Biochemist: The target is a bacterial DUF4258 domain-containing protein, with this sequence: MRRPPKTPNLLSKVGHCLDQGRYLDTRHASLRQRQRWISRIEVLYVLRNGFHEQRKDKFDMAFKSWNYAVRGKTIDKRDLRIIVSFDENNMLIITAIELS

The starting binder is a nanobody, numbered sequentially rather than by an antibody scheme: QVQLQESGGGLVQAGGSLRLSCAASGRTLSDLEMGWYRQAPGKEREFVATIYWNSYARYADSVKGRFTISRDNAKNTVYLQMNSLKPEDTAVYYCAAVVTYGTPKKLSDIGGVDYWGQGTQVTVSS

In silico complex, binder last:
């Protein structure tokens, strides 16, 4: 099966989705009970100010679509990797990972 | 421990409908990403649908527009409404769960699924 091409300008697409409010945080709520929860504000900051970590992009066979990695530091210097994907109308925040 | 109990499978004519249920015990649905896989005879188990804590749902292309996944937190139960059924939908349907505690796992990655139900047979006759 042929994979669709990756988006050529991920950060522009991310920015447009953020500006239009077309994003959904699909991360599970119970992660907030674990300490070191990554807040929505921190995720959005990295999405606006980070870089496309292209080598961490991964094709998702279940949805036949690409997951993209955006990486950056929060104001408090947390190094985060945010995994996003896109459906028809929304950017989906799939996971947020703190790197150490 | 999480236990998953499927129900609602059966025999139906093409074009018909079935609703599958998956009751979870051991944890509340708010702690789980839940969904459905299916396995036809001689084929690998394949992703069908998932539902997130905020009730946002995603579907495999082959069922989009025909199947609807939903959740009832009060009953600790997830449902799969299957409409416009085709013979190609014939399979054992498995409820699946991912515990979100401490990991960035997702249901659509079969290797990351933490718990499986026993399966319920759905047979669609032409």
């Amino acid at each position: 099966m042929r994979r669709p091409p990756k988006t050529p300008n991920l950060l522009s697409k991310v920015g447009h989705c953020l500006d239009q409010g077309r994003y959904l945080d699909t991360r599970h709520a119970s992660l907030r009970q674990r300490q070191r929860w990554i807040s929505r504000i921190e995720v959005l900051y990295v999405l606006r100010n980070g870089f496309h970590e292209q080598r961490k992009d991964k094709f998702d066979m279940a949805f036949k679509s690409w997951n993209y990695a955006v990486r950056g530091k929060t104001i408090d210097k947390r190094d985060l990797r945010i995994i996003v994907s896109f459906d028809e109308n929304n950017m989906l925040i799939i996971t947020a990972i703190e790197l150490s | 421990q999480v236990q998953l109990q499927e129900s609602g499978g059966g025999l139906v004519q093409a074009g018909g409908s079935l609703r599958l249920s998956c009751a979870a015990s051991g944890r509340t649905l708010s702690d789980l990403e839940m969904g459905w896989y299916r396995q036809a005879p001689g084929k690998e188990r394949e992703f069908v649908a998932t539902i997130y804590w905020n009730s946002y749902a995603r579907y495999a292309d082959s069922v989009k527009g025909r199947f609807t996944i939903s959740r009832d937190n009060a009953k600790n139960t997830v449902y799969l409404q299957m409409n416009s059924l085709k013979p190609e939908d014939t399979a054992v349907y498995y409820c699946a769960a991912v515990v979100t505690y401490g990991t960035p796992k997702k249901l659509s990655d079969i290797g990351g699924v933490d718990y499986w139900g026993q399966g319920t047979q759905v047979t669609v006759s032409s």

Where does it sit?

Structural biologist: Its CDR2 and CDR3 loops meet the target's loop around H28, neighbouring strands bearing L24, L92 and T95, and another loop at F63. All structures and binding effects here are computed, not measured, and may be mistaken.

Biochemist: Take W53Y/P104D. Binder W53 lies against target H28 and A29 and hydrogen-bonds to the target's R27 backbone; P104 rests on target T95 and I97. Is this likely to harm binding?

Structural biologist: No, it is likely beneficial, and becomes the template for further mutations. Y53 keeps the packing without the hydrogen bond. D104 forms a salt bridge with target K58, and binder T103's backbone bonds to target T95. These polar links may explain the gain.

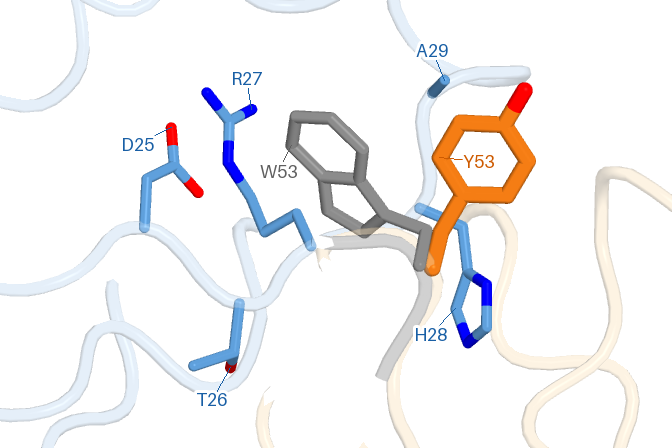
W53Y beside target H28 and A29, with the old side chain gray, the new one orange and target residues blue. The close-ups each come from a single predicted structure, whose polar contacts are dashed; the discussion ignores those that don't recur across predictions.

Biochemist: Binder E33 contacts target H28, and R58 lies on target F63 and L92. Y59 only grazes target F63, and T100 target H28 and T95. With E33D/R58N/Y59W/T100F, is binding tightened or loosened?

Structural biologist: Greatly loosened, by the look of the prediction, so the template stays. No reliable pose emerges. Shortening R58 may remove useful packing, but any of the four could be responsible.

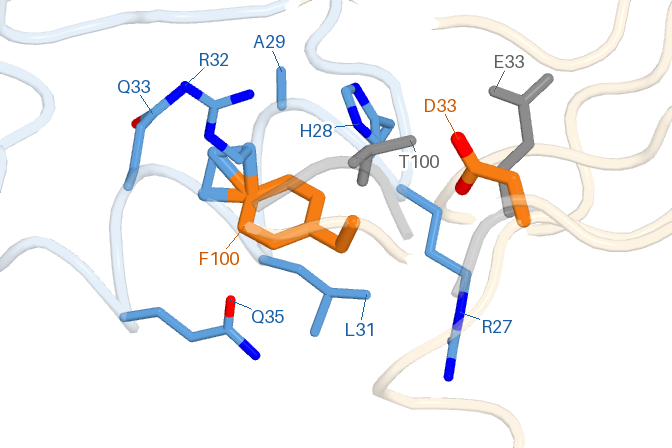
T100F and E33D near target H28, A29 and L31.

Biochemist: Binder T50 brushes target F63, where R58 also packs. Should T50M/R58M be avoided?

Structural biologist: Yes, predicted binding drops, and the binder cannot be placed with confidence. Methionine is long but uncharged and may not substitute for arginine, or M50 may crowd the site.

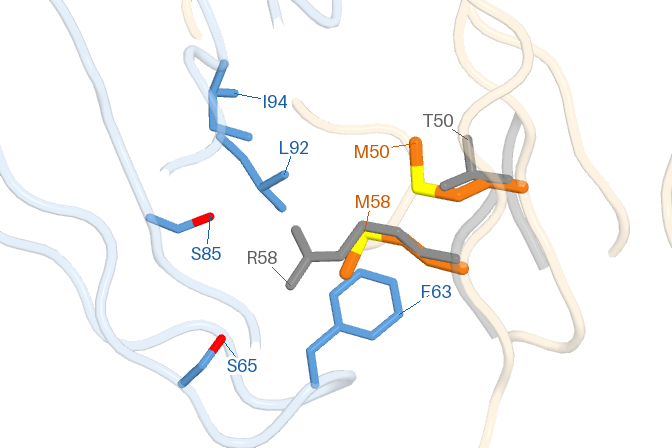
R58M and T50M near target F63 and L92.

Biochemist: Binder L32's backbone hydrogen-bonds to target H28, and N54 bonds to the target's D25 backbone. Predict the consequence of L32N/N54S for engagement.

Structural biologist: Probably no change, and the template stays. N32 grazes target S30, while S54 has no steady partner. The pose shifts: binder T103 trades its bond to target T95 for packing on I97, and binder D31 meets target A29, perhaps offsetting the losses.

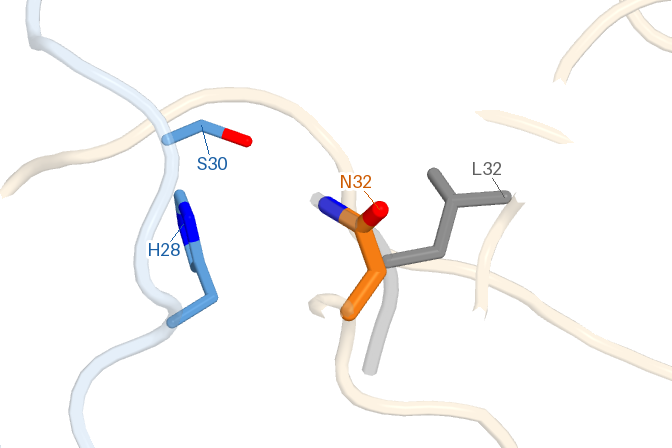
L32N near target H28 and S30, with the old binder overlaid on the new pose.

Biochemist: Binder Y53 contacts target H28 and A29, and T100 grazes target H28 and T95. Y101 lies on target L31 and R34, and K106 on target D60 and N67. In the model, does Y53W/T100V/Y101P/K106V tighten or loosen the complex?

Structural biologist: Neither; modelled binding is about the same, so none is kept. W53 regains its bond to target R27, and V100 packs against target H28. P101 holds only target L31, V106 makes glancing contacts, and binder D104 loses its salt bridge. Gains and losses plausibly cancel.

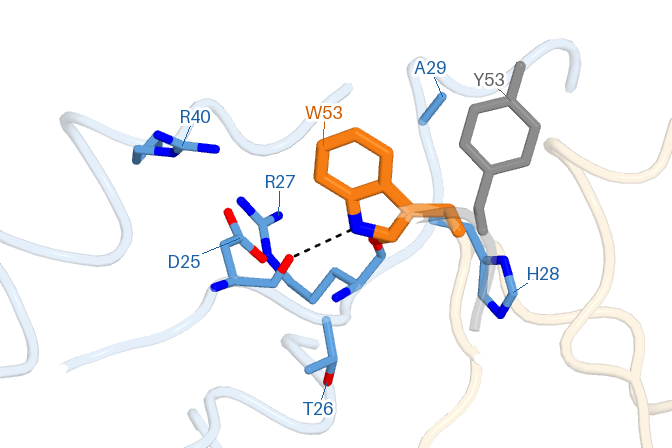
Y53W beside target R27, H28 and A29.

Biochemist: Binder Y52 rests on target T26, and R58 on target F63 and L92. Is Y52T/R58E likely to be harmful?

Structural biologist: Yes, it is predicted to be very harmful, with no dependable pose. Losing the ring at 52, reversing the charge at 58, or both could be the cause.

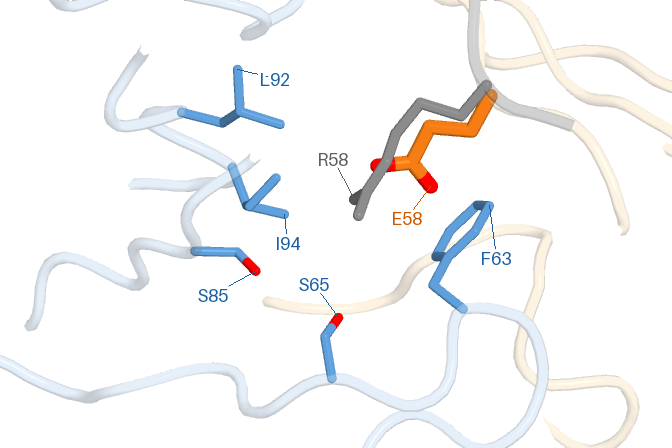
R58E near target F63 and L92, with the mutant overlaid on the earlier pose.

Biochemist: Binder L32 bonds to target H28 through its backbone, while T100 skims target H28 and T95. With L32Y/T100E, is binding tightened or loosened?

Structural biologist: Tightened, the prediction suggests, and this becomes the template. Y32 lies against target H28 and S30 and hydrogen-bonds to Q33; E100 makes only light contact. The pose shifts, costing the bonds to target T95 and K58. Tyrosine's combination of a ring and a hydroxyl may suit this polar loop enough to compensate.

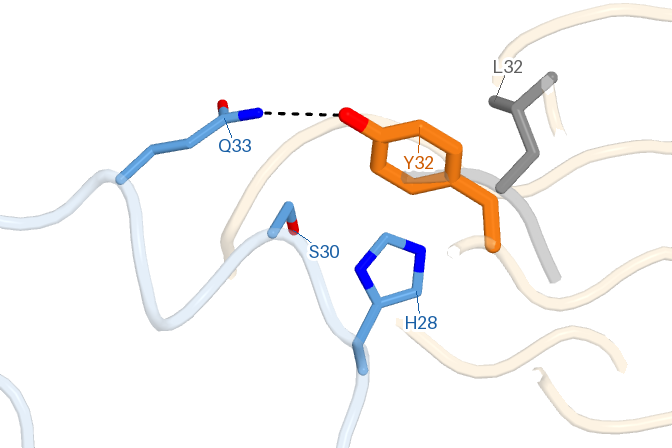
L32Y near target H28, S30 and Q33, with the old binder overlaid on the new pose.

Biochemist: Binder T103 now contacts target I97, and S108 target F63. Should T103Y/S108H be avoided?

Structural biologist: Not necessarily; it is predicted to be neutral, though it isn't kept. Y103 spans target I83, T95 and I97, while H108 bonds to target D60 and contacts A62 and F63. But the pose shifts, pulling binder Y32 off target H28 and Y101 off target R34, which may cancel the gains.

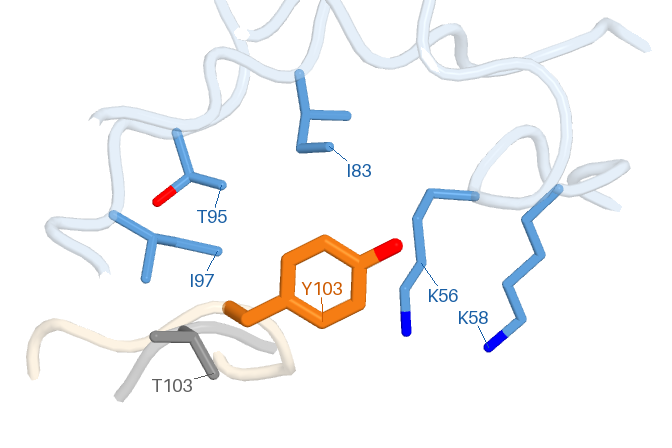
T103Y near target I83, T95 and I97.

Biochemist: The binder's own R27 has no steady target contact, and Y52 sits on target T26. What do you predict for R27H/Y52G?

Structural biologist: Much weaker predicted engagement, despite some new contacts elsewhere. H27 still has no partner, and G52 hardly reaches target T26. The missing ring is the likelier cause, since glycine offers no side chain to pack.

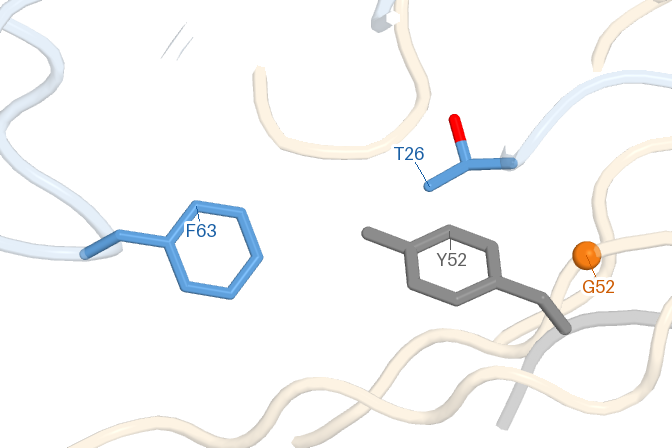
Y52G near target T26 and F63.

Biochemist: T50V/Y52V replaces that same tyrosine and the threonine brushing target F63. Does the modelled complex tighten or loosen?

Structural biologist: It loosens sharply in the model, leaving no trustworthy pose. Threonine, glycine and valine at 52 all accompany large losses, suggesting that the ring matters, though each comes with a second mutation.

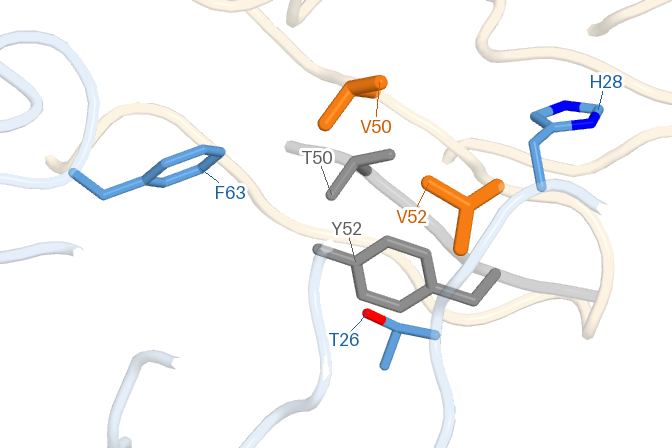
Y52V and T50V near target T26, H28 and F63.

Biochemist: Binder D31 only grazes target A29, and K105 target H28. Is D31W/K105S likely to harm binding?

Structural biologist: Yes, severe harm is predicted, and the binder's placement becomes uncertain. Those faint contacts don't explain so large a loss.

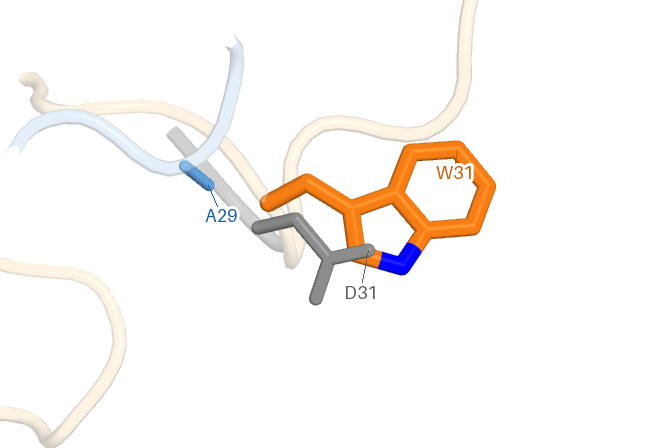
D31W near target A29, with the mutant overlaid on the earlier pose.

Biochemist: Binder Y101 lies on target L31 and R34, while K106 now just skims target D60. With Y101D/K106V, is binding tightened or loosened?

Structural biologist: Tightened, going by the model, and this becomes the template. D101 contacts target H28, and V106 grazes target D60 and I94. Binder T103 regains its backbone bond to target T95, and Y53 settles against target T26 and R27. An acid may suit this arginine-rich stretch of the target, though neither mutation is tested alone.

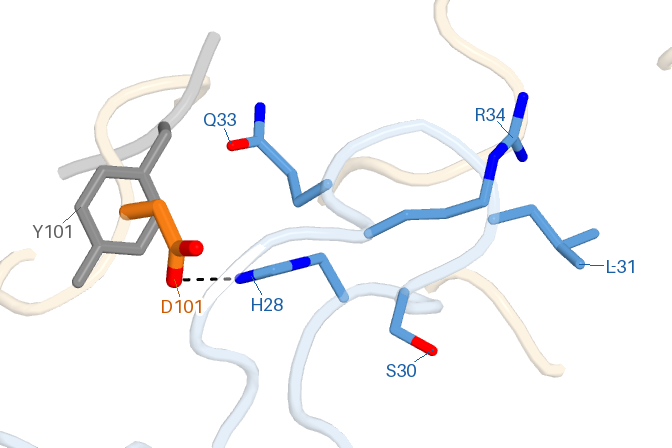
Y101D near target H28, L31 and R34.

Biochemist: Binder Y53 now bonds to the target's D25 backbone and contacts its T26, R27 and A29; T103 bonds to target T95. Should Y53W/T103S be avoided?

Structural biologist: Not necessarily; predicted binding is similar, and the template stays. Both bonds survive, and W53 touches target H28 in place of A29. Either ring seems to serve at 53, and a backbone bond at 103 probably has no need of threonine's methyl group.

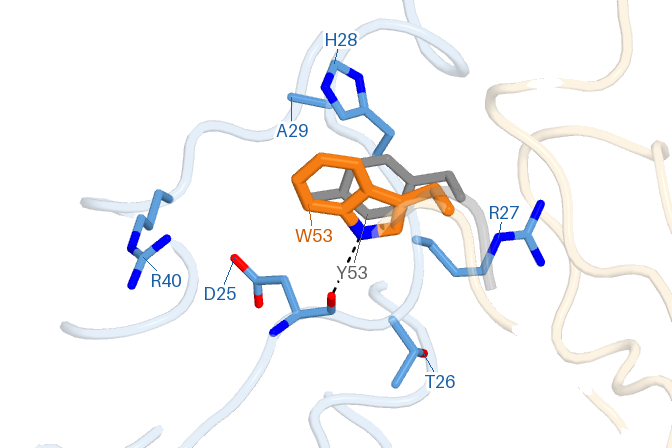
Y53W beside target D25, T26, R27 and H28.

Biochemist: Binder D101 contacts target H28, and V106 brushes target D60 and I94. Predict the consequence of D101L/V106N.

Structural biologist: Weaker engagement is expected. L101 only skims target H28 and Q33, and N106 target I94. That fits a preference for aspartate at 101, although losing valine may contribute.

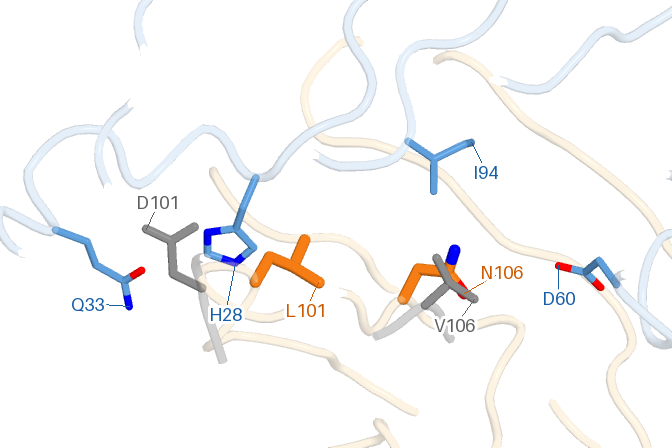
D101L and V106N near target H28, Q33, D60 and I94.

Biochemist: Binder L29, E100, G111 and G112 have no steady target contacts in this template. In the model, does L29I/E100V/G111N/G112D tighten or loosen the complex?

Structural biologist: It tightens the modelled complex, and all four are carried forward. V100 packs against target H28, and D112 forms a salt bridge with target K58; I29 and N111 have no steady partners. The backbones of binder Y32 and E33 also bond to target H28, though Y53 leaves target T26 and R27. A closer fit around the histidine and the new charge pair plausibly share the credit.

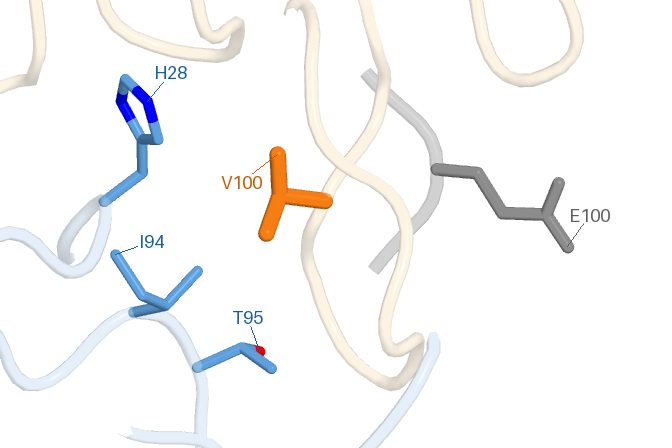
E100V near target H28, I94 and T95, with the old binder overlaid on the new pose.

Biochemist: Binder D31 now lacks a steady partner, and G102 lightly touches target Q35, A96 and I97. Is D31E/G102V likely to be harmful?

Structural biologist: Yes, a large loss is predicted. E31 grazes target L31 and R32, and V102 makes no lasting contact. Binder V99 and D101 lose contacts with target R34, and D101 also leaves target L31. Valine may block a loop shape that glycine allows, though D31E could also matter.

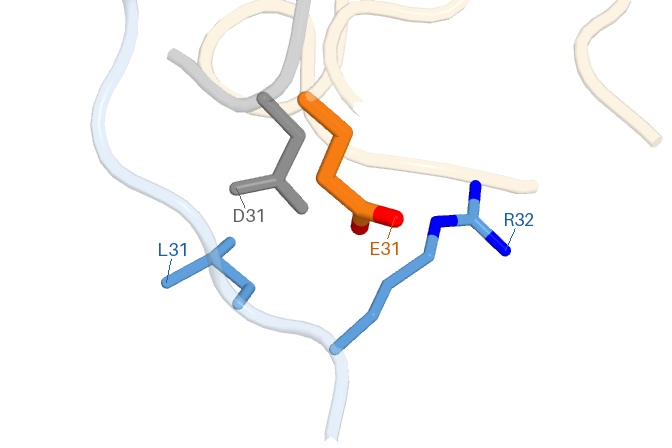
D31E near target L31 and R32.

Biochemist: Binder Y56 lies on target L24 and L92 and hydrogen-bonds to D87; V100 contacts target H28. With Y56A/V100M, is binding tightened or loosened?

Structural biologist: Greatly loosened, judging by the prediction. A56 scarcely reaches target L24. M100 still contacts target H28, but neighbouring CDR3 residues lose contacts with target L31, R34 and I83. Removing tyrosine's packing and hydrogen bond probably hurts, and the longer methionine may displace the loop.

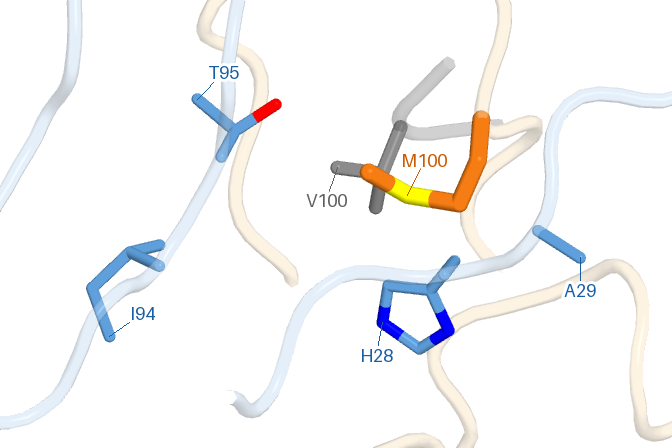
V100M near target H28, A29, I94 and T95.

Biochemist: Binder G102 brushes target Q35, A96 and I97, and T103's backbone bonds to target T95. Should G102D/T103G be avoided?

Structural biologist: Yes, predicted binding drops steeply. D102 finds no steady partner, G103 merely skims target T95 and I97, and binder V99 and D101 again lose contacts around target R34. The same losses follow both replacements of G102, suggesting that the loop needs glycine there.

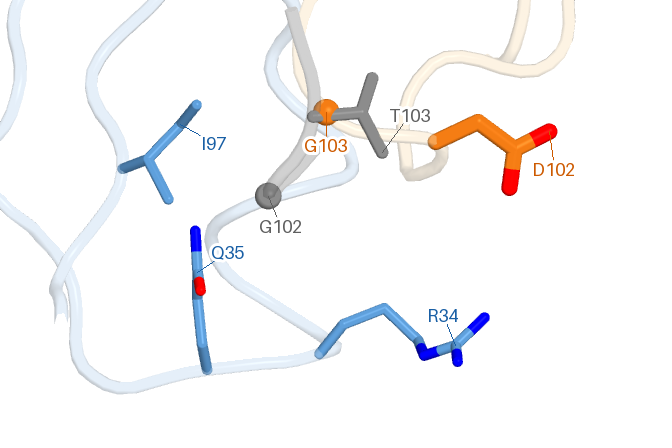
T103G and G102D near target R34, Q35 and I97.

Biochemist: Which design comes out best overall?

Structural biologist: The template made by L29I/E100V/G111N/G112D, which also carries L32Y, W53Y, Y101D, P104D and K106V. It is predicted to bind far better than the start, with a confidently modelled interface. Its sequence is: QVQLQESGGGLVQAGGSLRLSCAASGRTISDYEMGWYRQAPGKEREFVATIYYNSYARYADSVKGRFTISRDNAKNTVYLQMNSLKPEDTAVYYCAAVVVDGTDKVLSDINDVDYWGQGTQVTVSS

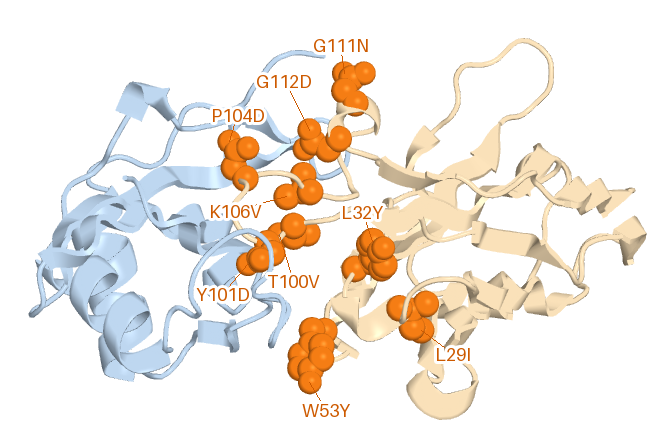
The whole final complex, with the target pale blue, the binder pale orange and side chains that differ from the start as orange spheres.

Biochemist: So what does this target want from a binder?

Structural biologist: The predictions favor an aromatic CDR2: Y52 on target T26, tyrosine or tryptophan at 53 beside target H28, and Y56 reaching target L24, L92 and D87. Binder F47 and the long R58 side chain cover target F63, while compact V100 and the backbones of Y32 and E33 surround target H28.

In CDR3, they favor acids facing basic target residues, with D101 at R34 and D109 and D112 at K58, plus glycine at 102 and threonine or serine at 103, whose backbone bonds to target T95. Because mutations come in groups, these individual roles remain inferences. The predictions argue against shrinking binder Y52 or Y56, replacing R58 or G102, or assuming that a residue with little contact, such as D31, is free to change.